# A nanobody against an EsaC protein analog

The target is an EsaC protein analog (Listeria type 3) from Bacillota, possibly a single domain of the full protein. The site combines a helical stretch from Ser74 to Gln88, the loop through Tyr91, and strand and loop residues around Tyr26 and Leu28.

Target sequence: MSKLLPIGSVVQLKNGQVKIMIINRYPLYDNKGEIGYLDYSGCVYPFGMTDNQACFFNNEDIEKVWFEGYIDESEEEMQVTIEDELSQIPYPKYSLADL

Starting nanobody: QVQLVESGGGLVQAGDSLRLSCAASGRTGSYYMMGWFRQALGKEREFVAVIIWNVGIPYYTDSVKGRFTISRDNAKNTVYLQMNSLKPEDTAVYYCARLFFFNTPRPLLPKAGIYWGQGTQVTVSS

Structure prediction before any mutation:
């Protein structure tokens, strides 16, 4: 089973009541000048993205997957590319506790 | 591993044109953005132009729109930056990069690359 959920997936976080739609994988996060990344960023479902209102989180923060997004050959190829290049990332991975 | 080699820099006069090239070699994958960044003496590296490789959609910083054109040659694994109507303020070391972090806000774009070239100097005299 793929580690990363595809974009368009709708999830609910642990201790959260809102649904979040995933819009990006491995987003950069600037923590007061210290650059890191997380597994996902998303917007509040069904409202969508408003200026700078992305929610950042990791796979371990997800309690429930309400909907798994569309997967085709382009998504499968993207997953392979991501896997091949993970070891080259020069930044630390953040957890929600770090934010 | 991906290696990037820039070429095409030089000394020119204001109003002249230059074309920069960046050849990529090694394992390339299917999904990436490539682009050009520049660093003037005493300044931070800034975004100039990026292109989404598979679809050829470009993005430019405001100060170069209408003057610079980014393009790619898929067969040669090469990205180009055509720089027209050059100004002294375009003087900088120009770096080619392959980006991993898509959908990165503009202030963070200089942080989005995982492979970088050595840089090529562009100097525009008045």
């Amino acid at each position: 089973m793929s580690k990363l959920l595809p974009i368009g997936s709708v999830v609910q976080l642990k201790n959260g009541q809102v649904k979040i739609m995933i819009i990006n994988r491995y987003p950069l996060y600037d923590n007061k000048g210290e650059i890191g990344y997380l597994d996902y960023s998303g917007c509040v479902y069904p409202f969508g993205m408003t200026d700078n209102q992305a929610c950042f989180f990791n796979n371990e923060d997800i309690e429930k997957v309400w909907f798994e997004g569309y997967i085709d050959e382009s998504e499968e190829e993207m997953q392979v590319t991501i896997e091949d290049e993970l070891s080259q990332i020069p930044y630390p991975k953040y957890s929600l506790a770090d934010l | 591993q991906v290696q990037l080699v820039e070429s095409g820099g030089g000394l020119v006069q204001a109003g002249d044109s230059l074309r920069l090239s960046c050849a990529a070699s090694g394992r390339t994958g299917s999904y990436y953005m490539m682009g050009w960044f520049r660093q003037a003496l005493g300044k931070e590296r800034e975004f100039v132009a990026v292109i989404i490789w598979n679809v050829g959609i470009p993005y430019y910083t405001d100060s170069v729109k209408g003057r610079f054109t980014i393009s790619r040659d898929n067969a040669k694994n090469t990205v180009y930056l055509q720089m027209n109507s050059l100004k002294p303020e375009d003087t900088a070391v120009y770096y080619c990069a392959r980006l991993f972090f898509f959908n990165t806000p503009r202030p963070l774009l200089p942080k989005a690359g995982i492979y970088w070239g050595q840089g090529t100097q562009v100097t525009v005299s008045s």

Numbering runs sequentially along each chain, without an antibody scheme. Every structure and binding change here is computed, not measured. Each round makes substitutions in the binder and compares the result with the parent, the best design so far.

## CDR1 and the length of CDR3

Round 1 puts valine in place of Thr28, which grazes the target's Glu85, and leucine in place of Gly29, which has no lasting contact. Benchmarked against the parent, the variant ranks lower for predicted binding. Its position on the target is uncertain. CDR1 may need glycine's flexibility, though either substitution could be responsible.

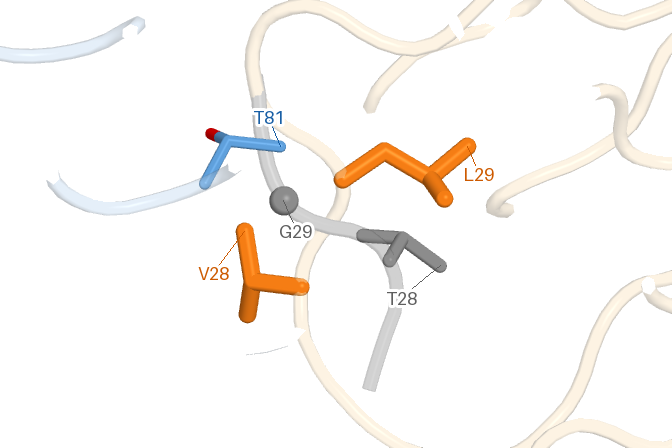
Valine in place of Thr28 and leucine in place of Gly29 near Thr81, with old side chains gray, new ones orange and target residues blue. Throughout, dashed lines are the polar contacts of just the one model drawn; the text follows the consensus of the predictions, so the two can differ.

Round 2 puts isoleucine in place of Ala112, which brushes the target's Leu28, and leucine in place of Tyr115, which rests against its Gln88. Due to this pair, the modeled interaction is severely undermined. No reliable binding arrangement emerges, perhaps because leucine lacks tyrosine's broad ring and hydroxyl.

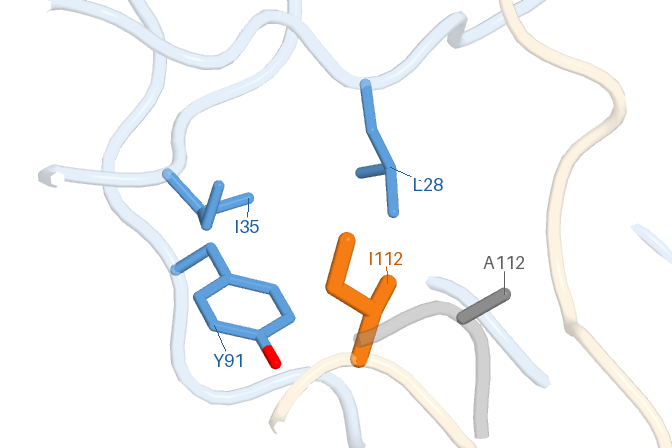
Isoleucine in place of Ala112, with the target's Leu28, Ile35 and Tyr91.

Round 3 puts tyrosine in place of Phe102, which lies against the target's Met78, and glutamate in place of Arg106, which makes no consistent contact. The pair appears to enhance predicted binding and is carried forward. Tyr102 keeps an aromatic face on Met78, Glu106 has no regular partner, and the binder's Ile114 now reaches the target's Gln88. Removing a positive charge is unexpected help against an acidic target, and the contacts do not explain the gain.

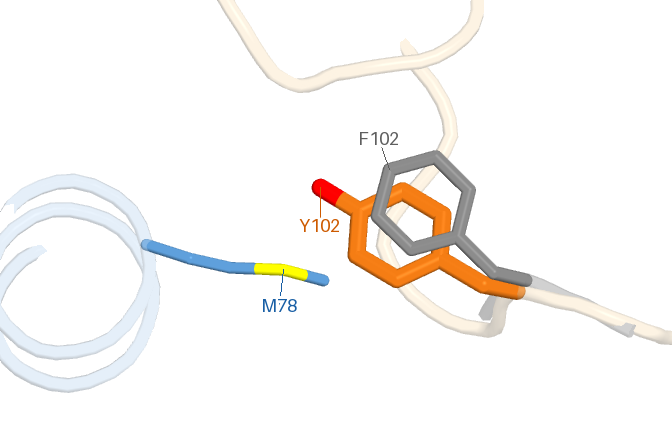
Tyrosine in place of Phe102, with the target's Met78.

Round 4 puts histidine in place of Arg98, which forms a salt bridge with the target's Glu85, and leucine in place of Tyr115, which touches its Glu85 and Gln88. With these substitutions, the modeled association seems to deteriorate sharply. The binder cannot be placed reliably. Histidine, shorter and mostly neutral, probably cannot maintain the bridge.

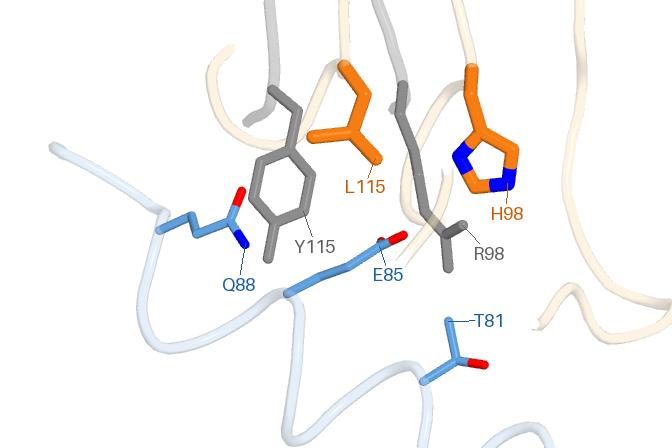
Histidine in place of Arg98 and leucine in place of Tyr115, with the target's Thr81, Glu85 and Gln88.

## Along the target's helical stretch

Round 5 puts histidine in place of Ser30, whose backbone hydrogen-bonds to the target's Glu77, and leucine in place of Ile114, which contacts its Glu85 and Gln88. Benchmarked against the parent, this variant ranks higher for predicted binding and replaces it. His30 keeps the backbone bond, adds another hydrogen bond and lays its ring against Glu77. Leu114 retains both contacts, while the binder's Tyr115 gains a hydrogen bond to Gln88. The added polar contacts plausibly help, but neither substitution is tested alone.

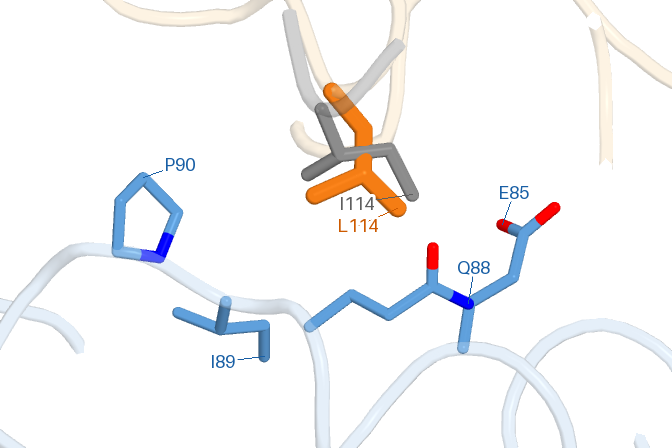
Leucine in place of Ile114, with the target's Glu85, Gln88, Ile89 and Pro90.

Round 6 puts serine in place of Arg98, the salt-bridge partner of the target's Glu85, and arginine in place of Leu114, which sits against Glu85 and Gln88. Due to these changes, the predicted interaction is greatly weakened. The placement becomes uncertain, suggesting that a positive charge at 114 cannot stand in for the one at 98.

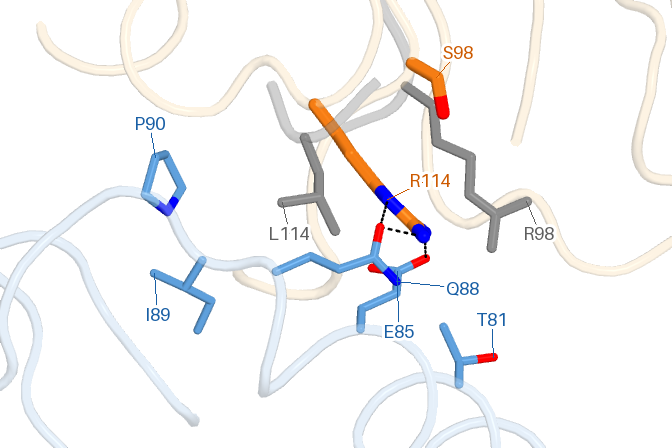
Serine in place of Arg98 and arginine in place of Leu114, with the target's Glu85, Gln88 and Ile89.

Round 7 puts histidine in place of Arg98, the partner of the target's Glu85, and leucine in place of Phe100, which nestles among its Tyr26, Ile82, Glu85 and Ile89. What is modeled here appears to impair binding badly. No dependable complex results. Leucine is hydrophobic but may underfill the space, although the loss of Arg98 could suffice.

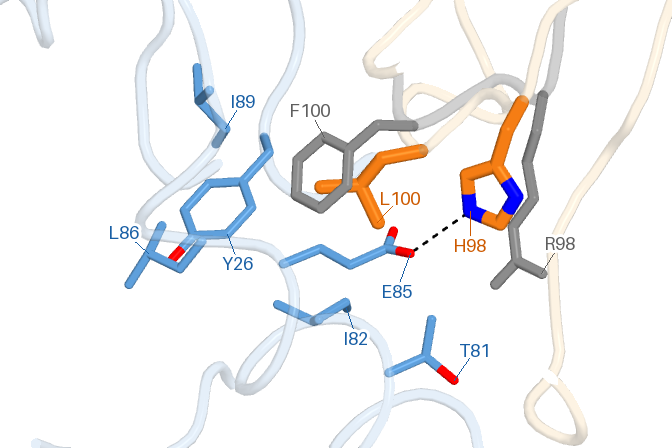
Histidine in place of Arg98 and leucine in place of Phe100, with the target's Tyr26, Ile82, Glu85 and Ile89.

Round 8 puts arginine in place of Phe100, in that same cluster, and proline in place of Ala112, at the edge of the target's Leu28. With this pair, predicted association falls steeply. The binder finds no clear position. A charge probably suits this largely nonpolar patch poorly, and proline may distort CDR3.

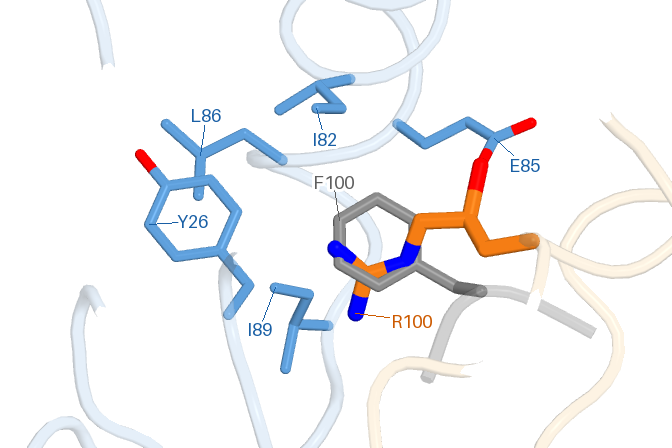
Arginine in place of Phe100, with the target's Tyr26, Ile82, Glu85 and Ile89.

## The middle of CDR3 and neighboring CDR1

Round 9 puts leucine in place of Thr104, which skims the target's Leu28, and serine in place of Pro105, which has no stable contact. The variant ranks above the parent for predicted binding, and both substitutions are kept. Neither new residue holds a steady contact, but their neighbors shift. The binder's Asn103 meets the target's Pro27 and hydrogen-bonds to its Leu28 backbone. The binder's Leu108 trades the target's Asp30 for Leu28, while its Phe101 leaves the target's Tyr37. The benefit may come from a reshaped loop.

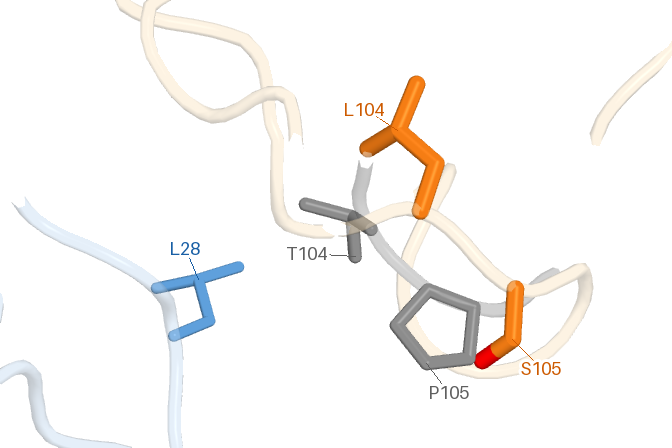
Leucine in place of Thr104 and serine in place of Pro105, with the target's Leu28.

Round 10 puts phenylalanine in place of Tyr31, which touches the target's Ser74 and Glu77, and leucine in place of Phe101, which contacts its Leu28, Ile89 and Tyr91. Due to this pair, the computed interaction is heavily undermined. Phe31 keeps Ser74 but exchanges Glu77 for Met78, and Leu101 abandons its old partners for Met78 too. The binder's Phe100 moves from the target's Ile82 and Glu85 toward Leu28, and its Asn103 loses the bond to that residue's backbone. The ring at 101 may keep CDR3 in register.

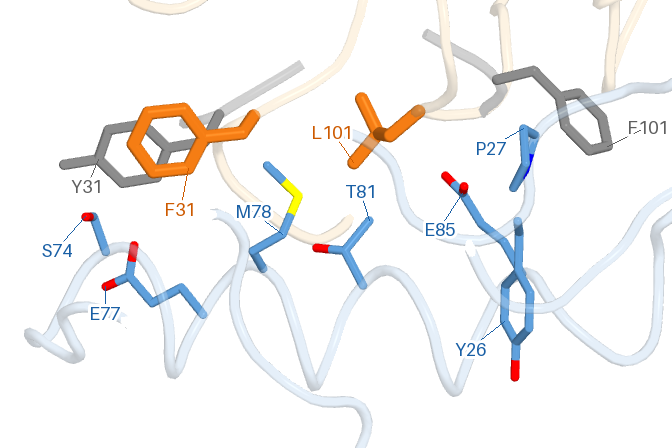
Phenylalanine in place of Tyr31 and leucine in place of Phe101, with the target's Tyr26, Ser74, Glu77 and Met78.

Round 11 puts arginine in place of Gly29, now lightly touching the target's Glu77, and asparagine in place of Ala112, beside its Leu28. The modeled substitutions appear to impair binding greatly. The geometry is unresolved despite the acidic residues near the new arginine. One or both positions may lack room for a larger side chain.

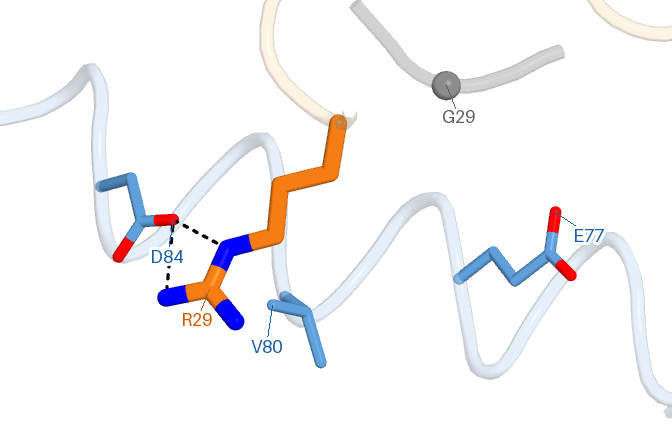
Arginine in place of Gly29, with the target's Glu77, Val80 and Asp84.

Round 12 puts arginine in place of Asn103, which contacts the target's Asn24 and Pro27 and bonds to its Leu28 backbone, and glycine in place of Ala112, also near Leu28. With these, the predicted association seems to deteriorate markedly. No trustworthy arrangement is found. Arginine may be too long for asparagine's hydrogen bond, and glycine may loosen the loop.

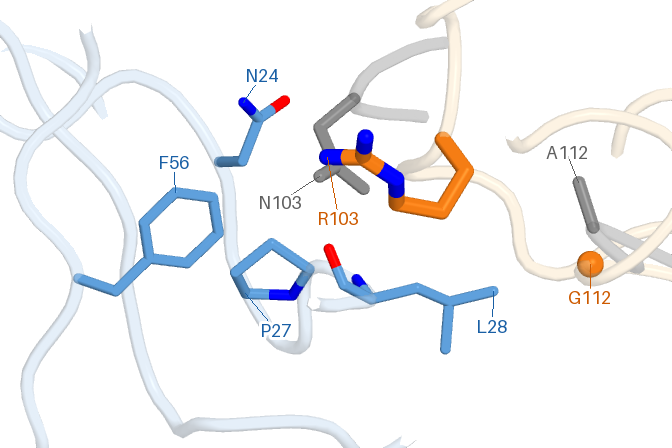
Arginine in place of Asn103 and glycine in place of Ala112, with the target's Asn24, Pro27 and Leu28.

## Around the target's Leu28, Ile89 and Tyr91

Round 13 puts isoleucine in place of Phe100, amid the target's Tyr26, Ile82, Glu85 and Ile89, and threonine in place of Ala112, bordering its Leu28. Benchmarked against the parent, the variant ranks far lower for predicted binding. Its docking is uncertain. Like leucine and arginine, isoleucine lacks the aromatic ring this patch seems to prefer.

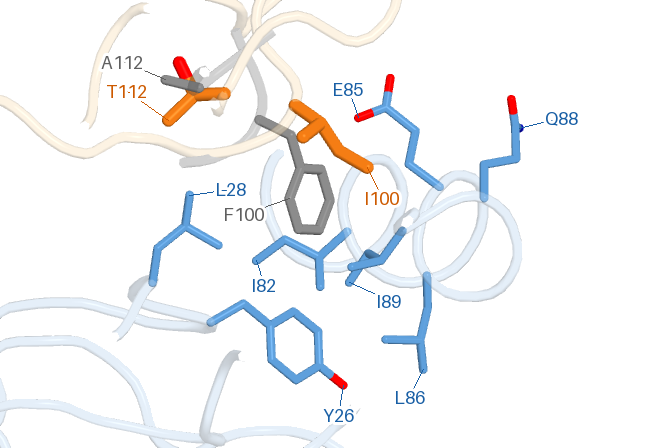
Isoleucine in place of Phe100 and threonine in place of Ala112, with the target's Tyr26, Leu28, Ile82 and Ile89.

Round 14 puts phenylalanine in place of Ala112, in slight contact with the target's Leu28, and histidine in place of Leu114, against its Glu85 and Gln88. Due to these substitutions, the modeled interaction suffers greatly. The binder has no well-defined placement. Every replacement of Ala112 has accompanied a large predicted drop, hinting at a close steric or backbone requirement, though none comes alone.

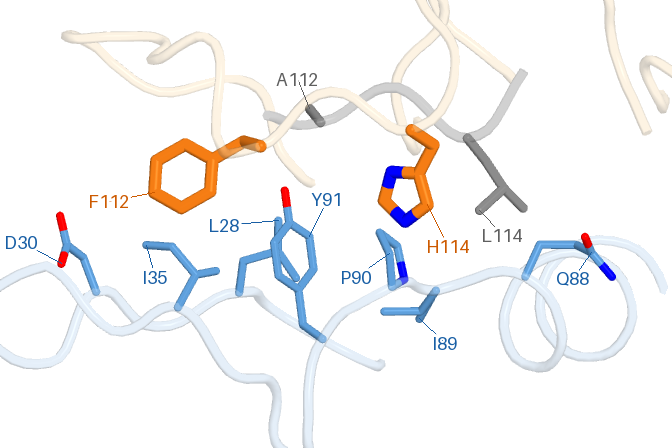
Phenylalanine in place of Ala112 and histidine in place of Leu114, with the target's Leu28, Ile35, Gln88 and Tyr91.

Round 15 puts valine in place of both Leu108, which rests on the target's Leu28, and Leu114, which meets its Glu85 and Gln88. What is modeled this time appears to weaken binding severely. The complex is poorly determined. Valine keeps the hydrophobic character but may fall short at either position.

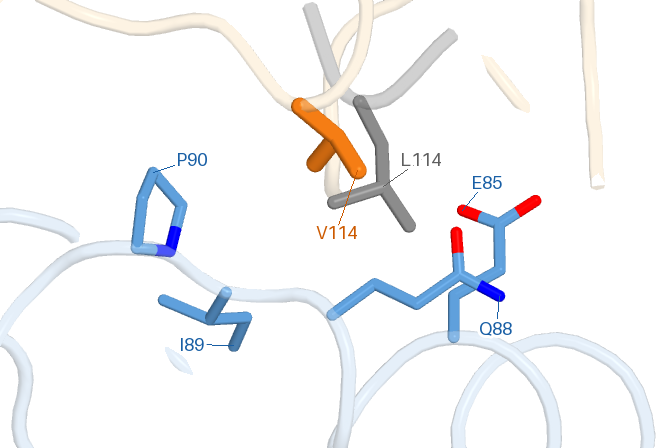
Valine in place of Leu114, with the target's Glu85, Gln88, Ile89 and Pro90.

Round 16 puts tryptophan in place of Arg27, now salt-bridged to the target's Asp84, and isoleucine in place of Lys111, which lies along its Ile35 and makes a backbone hydrogen bond to its Tyr91. With this pair, predicted association drops sharply. No convincing placement remains. Tryptophan cannot form the salt bridge, and branched isoleucine may disturb the backbone bond.

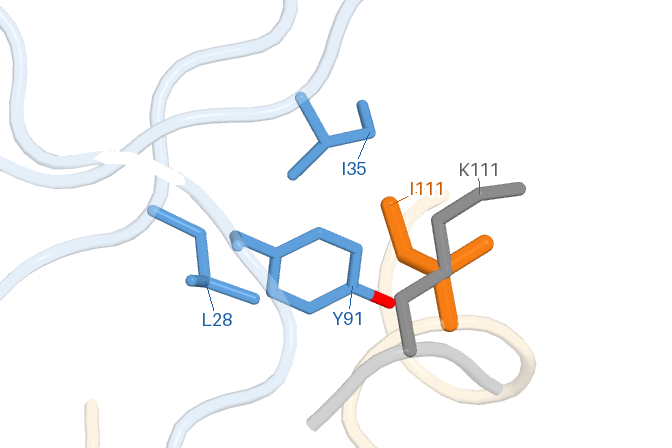
Isoleucine in place of Lys111, with the target's Leu28, Ile35 and Tyr91.

## The whole interface

The best design comes from round 9 and carries His30, Tyr102, Leu104, Ser105, Glu106 and Leu114. Its predicted binding is far better than the start's, and its interface is modeled with confidence.

Final nanobody: QVQLVESGGGLVQAGDSLRLSCAASGRTGHYYMMGWFRQALGKEREFVAVIIWNVGIPYYTDSVKGRFTISRDNAKNTVYLQMNSLKPEDTAVYYCARLFFYNLSEPLLPKAGLYWGQGTQVTVSS

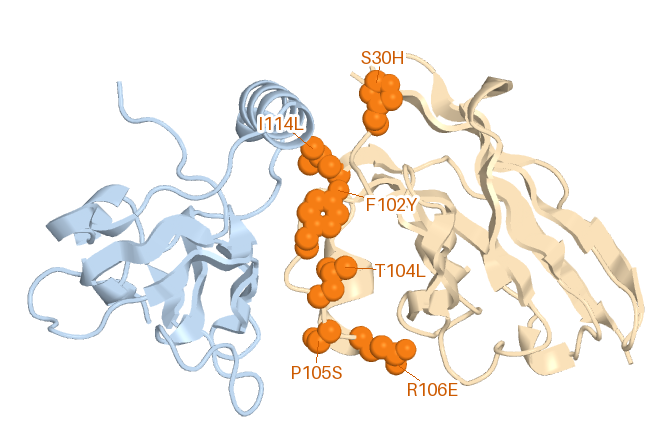
The final complex, with the target pale blue, the binder pale orange and side chains that differ from the start as orange spheres.

Because substitutions come in pairs, individual preferences are inferences. The predictions favor aromatic rings at binder positions 100 and 101, over the target's Tyr26, Leu28, Ile82, Ile89 and Tyr91, and at 102, over its Met78. They favor the binder's Arg98 and Arg27 opposite the target's Glu85 and Asp84, with His30 and Tyr31 against its Glu77, and Leu114 and Tyr115 against its Glu85 and Gln88. On the strand side, the binder's Asn103 and Leu108 engage the target's Leu28, while Lys111 holds its Ile35 and Tyr91.

The predictions argue against exchanging the contacting rings for aliphatic or charged side chains, removing either salt bridge, shortening the contacting leucines, or replacing the binder's Gly29 or Ala112. They leave more freedom at binder positions 104 to 106, where side chains without steady contacts may help by shaping the loop.